Computed Binding of a Small Helical Protein to the Chaperone Modulator CbpM

The target is the chaperone-modulator protein CbpM from Providencia, given here as a sequence that may be one domain of the whole. CbpM proteins are known as regulators of the DnaJ-like co-chaperone CbpA. The binder is a designed miniprotein of 75 residues, built from three helices and connecting loops. The structures and binding effects described here were all computed, not measured, and would need experiments to confirm them.

Target sequence: MEQFAPLTIVDFCVHTGLIEDELYEIVGLGIVQPIEMNNQWLFDEQSIIIVKRAVRLYHELEIDWPGIAMAINLLDQNEILRRENEILRLQLGRFID

Starting binder sequence: MSREELLIRLIREAAEKILENFKKFYSRQLRKKERGESPPPPISEEEFEKMAEKIIEFFGVFKNKEEFRRFIEER

The target's site combines several kinds of surface. One helical stretch carries the acidic D21 and E25 beside the aromatic Y24, and runs on to V27, G28 and L29. A strand region offers E36, Q40 and W41, with N39 in a nearby loop. A further helical patch, P66, G67, A69, M70, N73 and L74, is largely nonpolar, with the acidic D64 just before it. Each candidate below was compared with the best design so far, called the baseline.

The first candidate carried F to M at position 22, in the binder's first helix. The starting design had no reliably predicted placement on the target, so the contacts of F22 could not be stated. The complex between the target and this variant was predicted to bind less tightly than the baseline, which stayed as it was. M22 had no dependable placement either. Methionine is nonpolar but lacks an aromatic ring, which may have mattered here, though no contacts were available to test the idea.

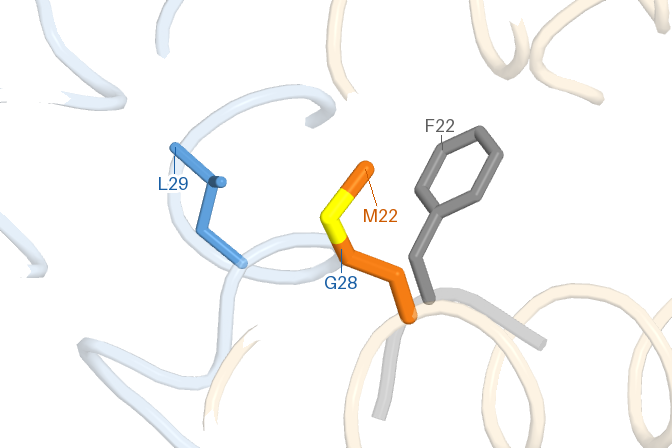
F to M at position 22, near target residues G28 and L29, with the old side chain gray, the new one orange and the target's residues blue. In every panel, a dashed line is a polar contact in that particular model; the text follows the consensus of the predictions, so the two can differ.

The next candidate combined F to L at position 22 with F to W at position 58, in the second helix. Neither original contact could be read. Binding with the pair was predicted to worsen, and the baseline was kept. The new residues were no better placed. Leucine, like methionine, lacks the ring of phenylalanine, but the change at position 58 prevents the result from being assigned to position 22.

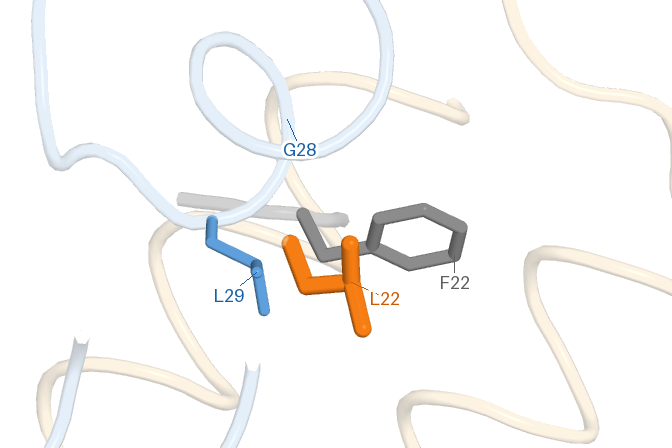
F to L at position 22, near target residues G28 and L29.

A single replacement followed in the loop between the first two helices: P to G at position 42. The contacts of P42 were likewise unknown. Scored by computation, the variant was judged beneficial, and it became the new baseline. G42 lay loosely near the target's E20 and D21. Glycine is more flexible than proline, so the loop may have settled more easily against the target; the slight contact itself explains little.

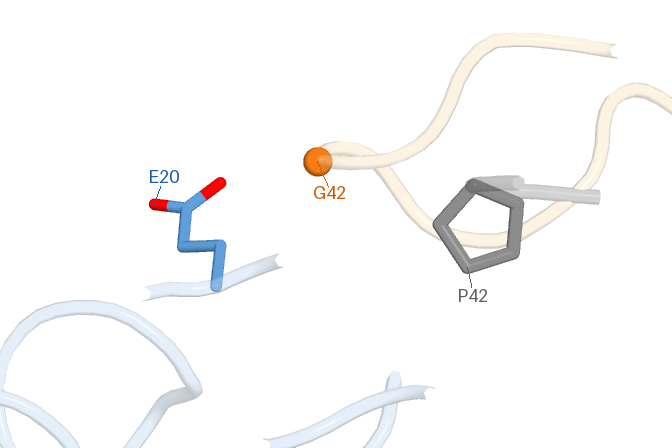
P to G at position 42, with the old binder laid onto the new pose and target residue E20 drawn.

Two changes were then combined, Q to F at position 29 in the first helix and E to F at position 47 in the second. Q29 had hydrogen-bonded to the target's Y24 and lain against it, while E47 sat close to D21, a residue of the same charge. The complex with this variant was predicted to be weaker than the baseline, which was retained. F47 gained contact with the target's Y24 and E25, but F29 found no lasting partner. The binder's F25 and F48 also lost contact with Y24, and F22 lost G28. These losses may have outweighed the gain at position 47, although the two replacements were not separated.

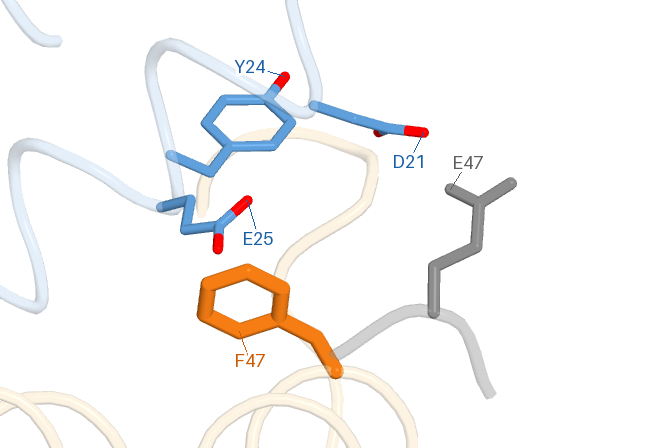
E to F at position 47, with target residues D21, Y24 and E25.

The next candidate carried L to A at position 10, R to S at position 35 and P to K at position 40. L10 made only slight contact with the target's L74, R35 had no lasting contact, and P40, in the loop, rested on Y24 and W41. Binding with these three replacements was expected to worsen, and the baseline did not change. A10 kept its light touch on L74 and S35 stayed free of the target, while K40 only grazed N39. The binder's F48 also lost Y24. Reduced contact with the target's aromatic residues may have contributed, but the cause cannot be assigned to one replacement.

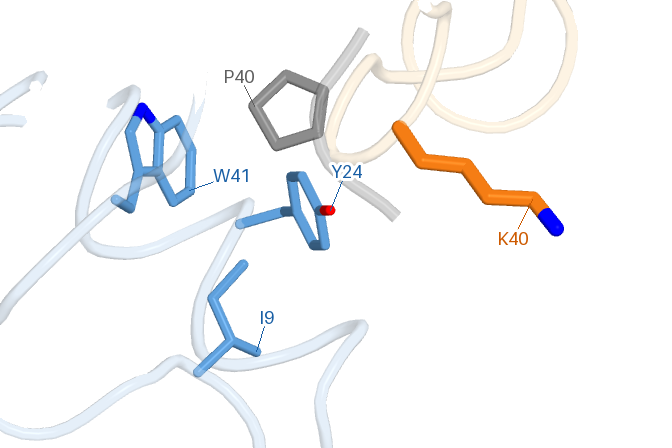
P to K at position 40, with target residues I9, Y24 and W41.

P to K at position 40 appeared again, now with K to R at position 50 and E to K at position 57, both in the second helix. P40 still lay on the target's Y24 and W41; K50 and E57 had no lasting contacts. The computed verdict was beneficial, and all three replacements entered the baseline. K40 again made only light contact, with E36 and N39, and K57 touched nothing. R50 formed a salt bridge with the target's E25, an attraction of opposite charges that may have helped. The same lysine had accompanied a weaker prediction before, so its own effect remained open.

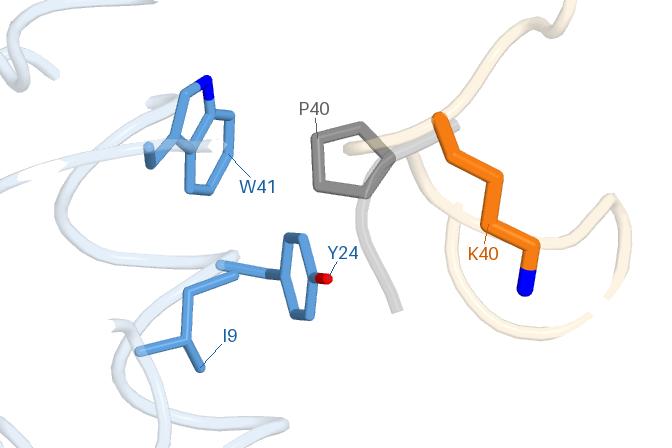
P to K at position 40, introduced with two changes in the second helix, with target residues I9, Y24 and W41.

The following candidate paired E to F at position 47 with F to A at position 58. E47 was still close to the like-charged D21 of the target, and F58 lay against P66, G67 and M70. The complex with this variant was predicted to bind more tightly than the baseline, and both replacements were carried forward. F47 settled on the target's Y24 and E25, while A58 kept only P66. K40 now reached I9 and Y24, though N21 lost hydrogen bonds to the backbone of V27 and G28. Replacing a repelled charge with an aromatic ring beside Y24 is a plausible benefit, but position 58 changed at the same time.

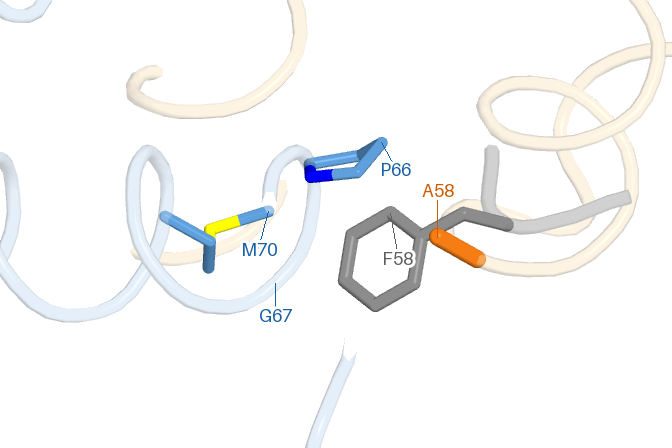
F to A at position 58, with target residues P66, G67 and M70.

Three positions changed in the next candidate: F to T at position 25, P to W at position 41 and F to I at position 47. F25 rested on the target's V27, G28 and W41, P41 had no lasting contact, and F47 lay on Y24 and E25. Binding with this set was predicted to worsen greatly, so the baseline stood. T25 kept G28 and W41 but lost V27. W41 of the binder gained N39 and the target's own W41, and I47 touched D21 and Y24. The salt bridge between the binder's K32 and the target's E36 was lost. Giving up two aromatic side chains and that charge pair may have cost more than the new tryptophan returned, though the shares cannot be divided.

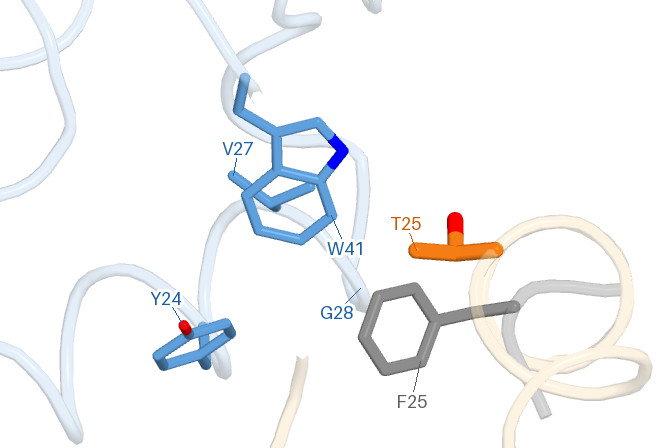
F to T at position 25, with target residues Y24, V27, G28 and W41.

F to G at position 59 was tried alone. In the second helix, F59 lay against the target's P66 and M70. The computed verdict was strongly detrimental, and the baseline was kept. G59 had no lasting contact with the target. Because nothing else was replaced, the loss can be tied to this position, probably through the missing nonpolar contact, as glycine has no side chain to supply it.

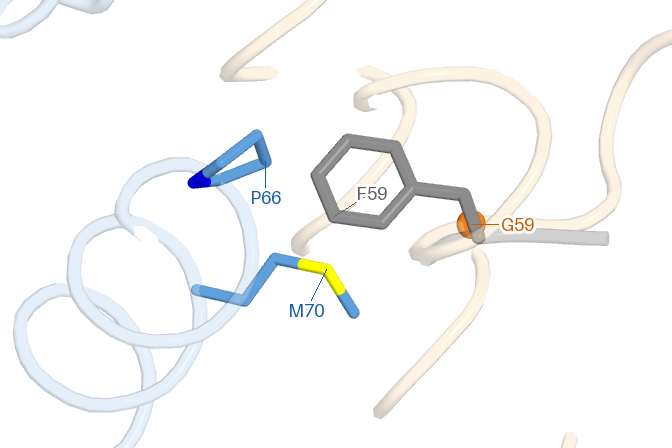
F to G at position 59, with target residues P66 and M70.

The next pair was L to E at position 30, in the first helix, and E to D at position 49, in the second. Neither original residue had a lasting contact. The complex with this variant was predicted to be tighter than the baseline, and both changes were adopted. E30 and D49 did not engage the target either, so the contacts do not explain the gain.

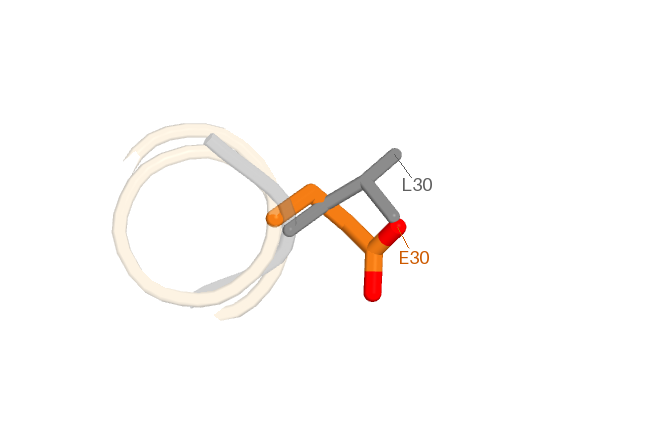
L to E at position 30, with no target residue close enough to be drawn.

S to P at position 38 was then tested alone in the loop. The backbone of S38 hydrogen-bonded to the target's N39. Binding with proline was predicted to hold, and the baseline was left unchanged. The backbone of P38 kept the same bond, which may be why losing the serine side chain made little difference.

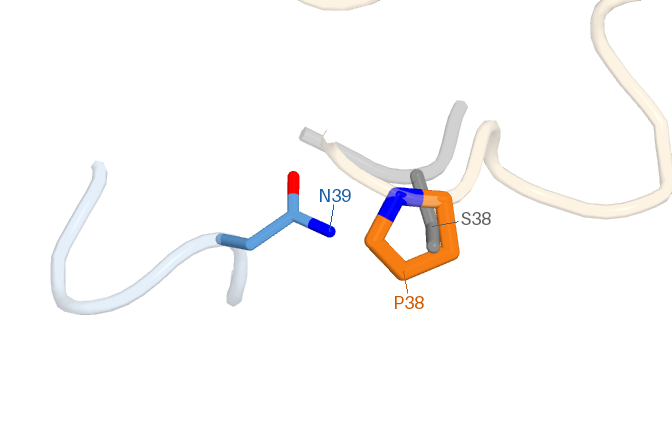
S to P at position 38, with target residue N39.

Another candidate joined L to A at position 10 with S to Q at position 27, both in the first helix. L10 brushed the target's L74, and S27 touched nothing lasting. The predicted effect was inconsequential, and the baseline remained. A10 made slight contact with L74 and Q77, while Q27 stayed clear of the target. So little contact was at stake that a neutral prediction is unsurprising.

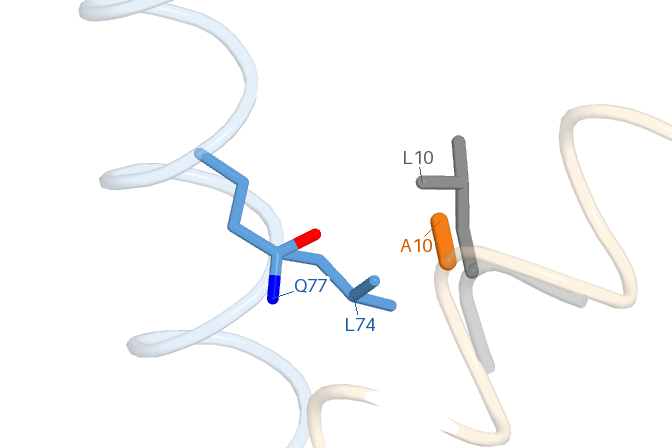
L to A at position 10, with target residues L74 and Q77.

Four replacements in the first helix came next: I to E at position 8, L to A at position 10, A to Q at position 15 and R to D at position 28. L10 and A15 made slight contact with the target's L74 and M70, respectively; I8 and R28 made none that lasted. The complex was predicted to bind more tightly than the baseline, and all four were carried forward. Q15 now lay firmly against M70, while A14 gave up that residue. A10 kept its light contact, and E8 and D28 had none. The longer side chain at position 15 may have helped, but the four effects were not isolated.

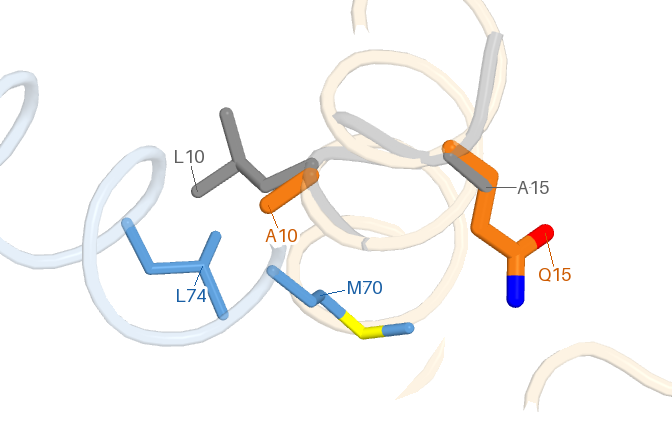
L to A at position 10 and A to Q at position 15, with target residues M70 and L74.

In the loop, S to P at position 38 was combined with P to V at position 39. S38 still held the target's N39 through its backbone, and P39 had no lasting contact. Binding with the pair was predicted to hold, and neither change was adopted. P38 now lay against N39 instead of hydrogen-bonding to it, and V39 remained without a partner. One modest contact seems to have replaced another.

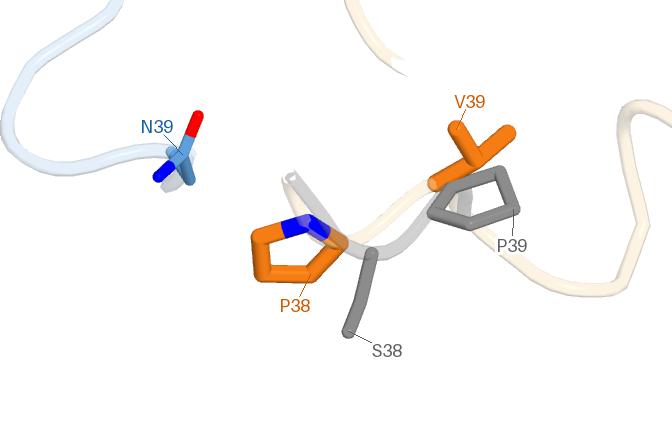
S to P at position 38 and P to V at position 39, with target residue N39.

The next candidate had R to S at position 35 and S to T at position 44. Neither original residue had a lasting contact with the target. The computed verdict was inconsequential, and the baseline stayed. S35 and T44 were equally detached, in keeping with a neutral result.

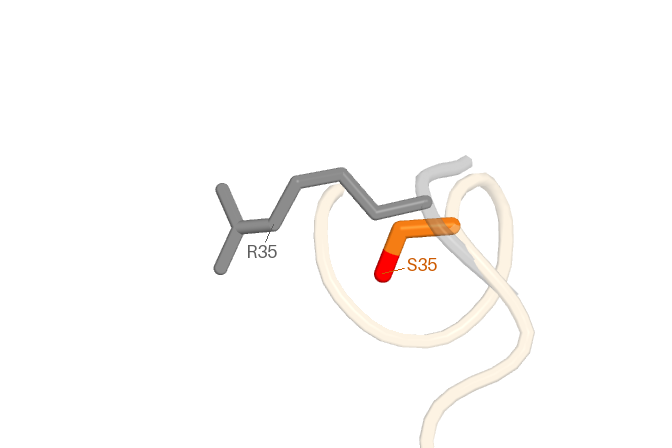
R to S at position 35, with no target residue close enough to be drawn.

P to V at position 39 and S to T at position 44 then appeared with V to I at position 61, in a later loop. None of the three original residues contacted the target lastingly. The complex was predicted to bind about as tightly as the baseline, which was retained. The new residues made no lasting contacts either, so no direct effect was evident.

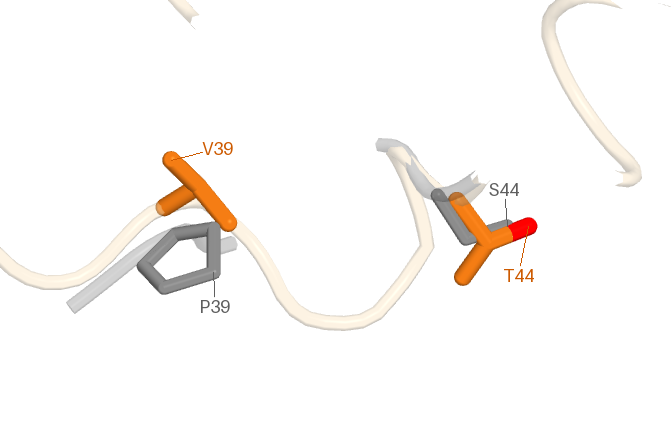
P to V at position 39 and S to T at position 44, with no target residue close enough to be drawn.

S to P at position 38 was also paired with I to L at position 72, in the third helix. S38 had its backbone hydrogen bond to the target's N39, whereas I72 had no lasting contact. Binding was predicted to hold, and the baseline did not change. This time P38 lost its contact with N39 and L72 gained none, which suggests that the bond at position 38 contributes little.

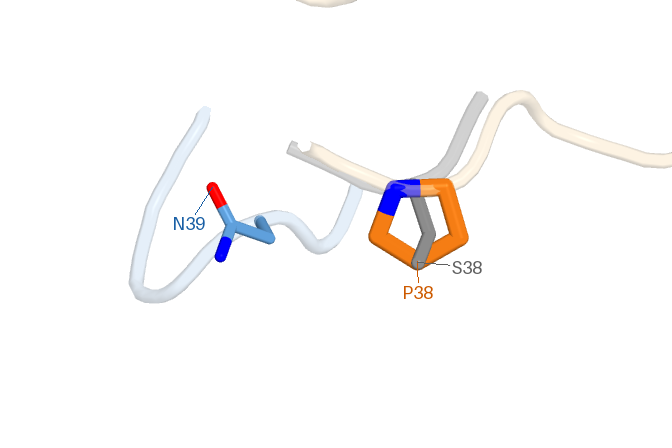
S to P at position 38, with target residue N39.

The best design overall was therefore the one that took E8, A10, Q15 and D28 together, on top of the replacements adopted earlier. It was predicted to bind far better than the starting design, with a confidently placed interface.

Final binder sequence: MSREELLERAIREAQEKILENFKKFYSDQERKKERGESPKPGISEEFFDRMAEKIIKAFGVFKNKEEFRRFIEER

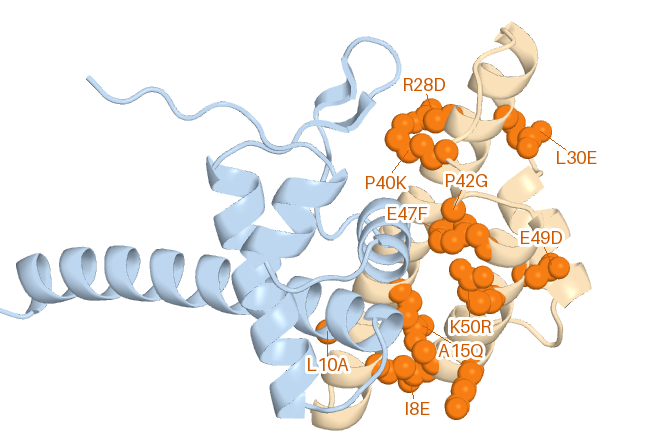
The whole final complex, with the target pale blue, the binder pale orange and the side chains that differ from the start shown as orange spheres.

What this target wants, as far as the predictions show, is a largely nonpolar face on the binder's first two helices, edged with a few well-placed charges. In the first helix, A14, Q15 and I18 cover the target's M70 and its neighbors, while F22 and F25 lie along V27 and G28. The predictions favor keeping phenylalanine at position 22: methionine alone was predicted to be worse, and leucine fared no better in combination. Position 25 also appears to favor an aromatic residue, though threonine was tested only alongside other changes.

In the second helix, F59 has the clearest support, since glycine alone brought a large predicted loss. A nonpolar side chain is favored there, against P66 and M70. M51 and I55 add nonpolar contact with L29. At position 47, phenylalanine meets Y24 and E25 and avoids placing a negative charge near D21, but its predicted benefit depended on the accompanying changes. Alanine is accepted at position 58, where it still touches P66.

Positive charge suits the acidic edges: K32 pairs with E36, and K54 with E25 and D64. R50 paired with E25 when introduced, but that contact is absent from the final interface. K40 lies near I9, Y24 and W41, yet lysine there accompanied both a weaker and a stronger prediction. Position 38 tolerates serine or proline.

The predictions advise against stripping the large nonpolar side chains from the two helices, or placing negative charge beside D21. They also counsel restraint in explaining gains at positions that never touch the target, such as 30 and 49.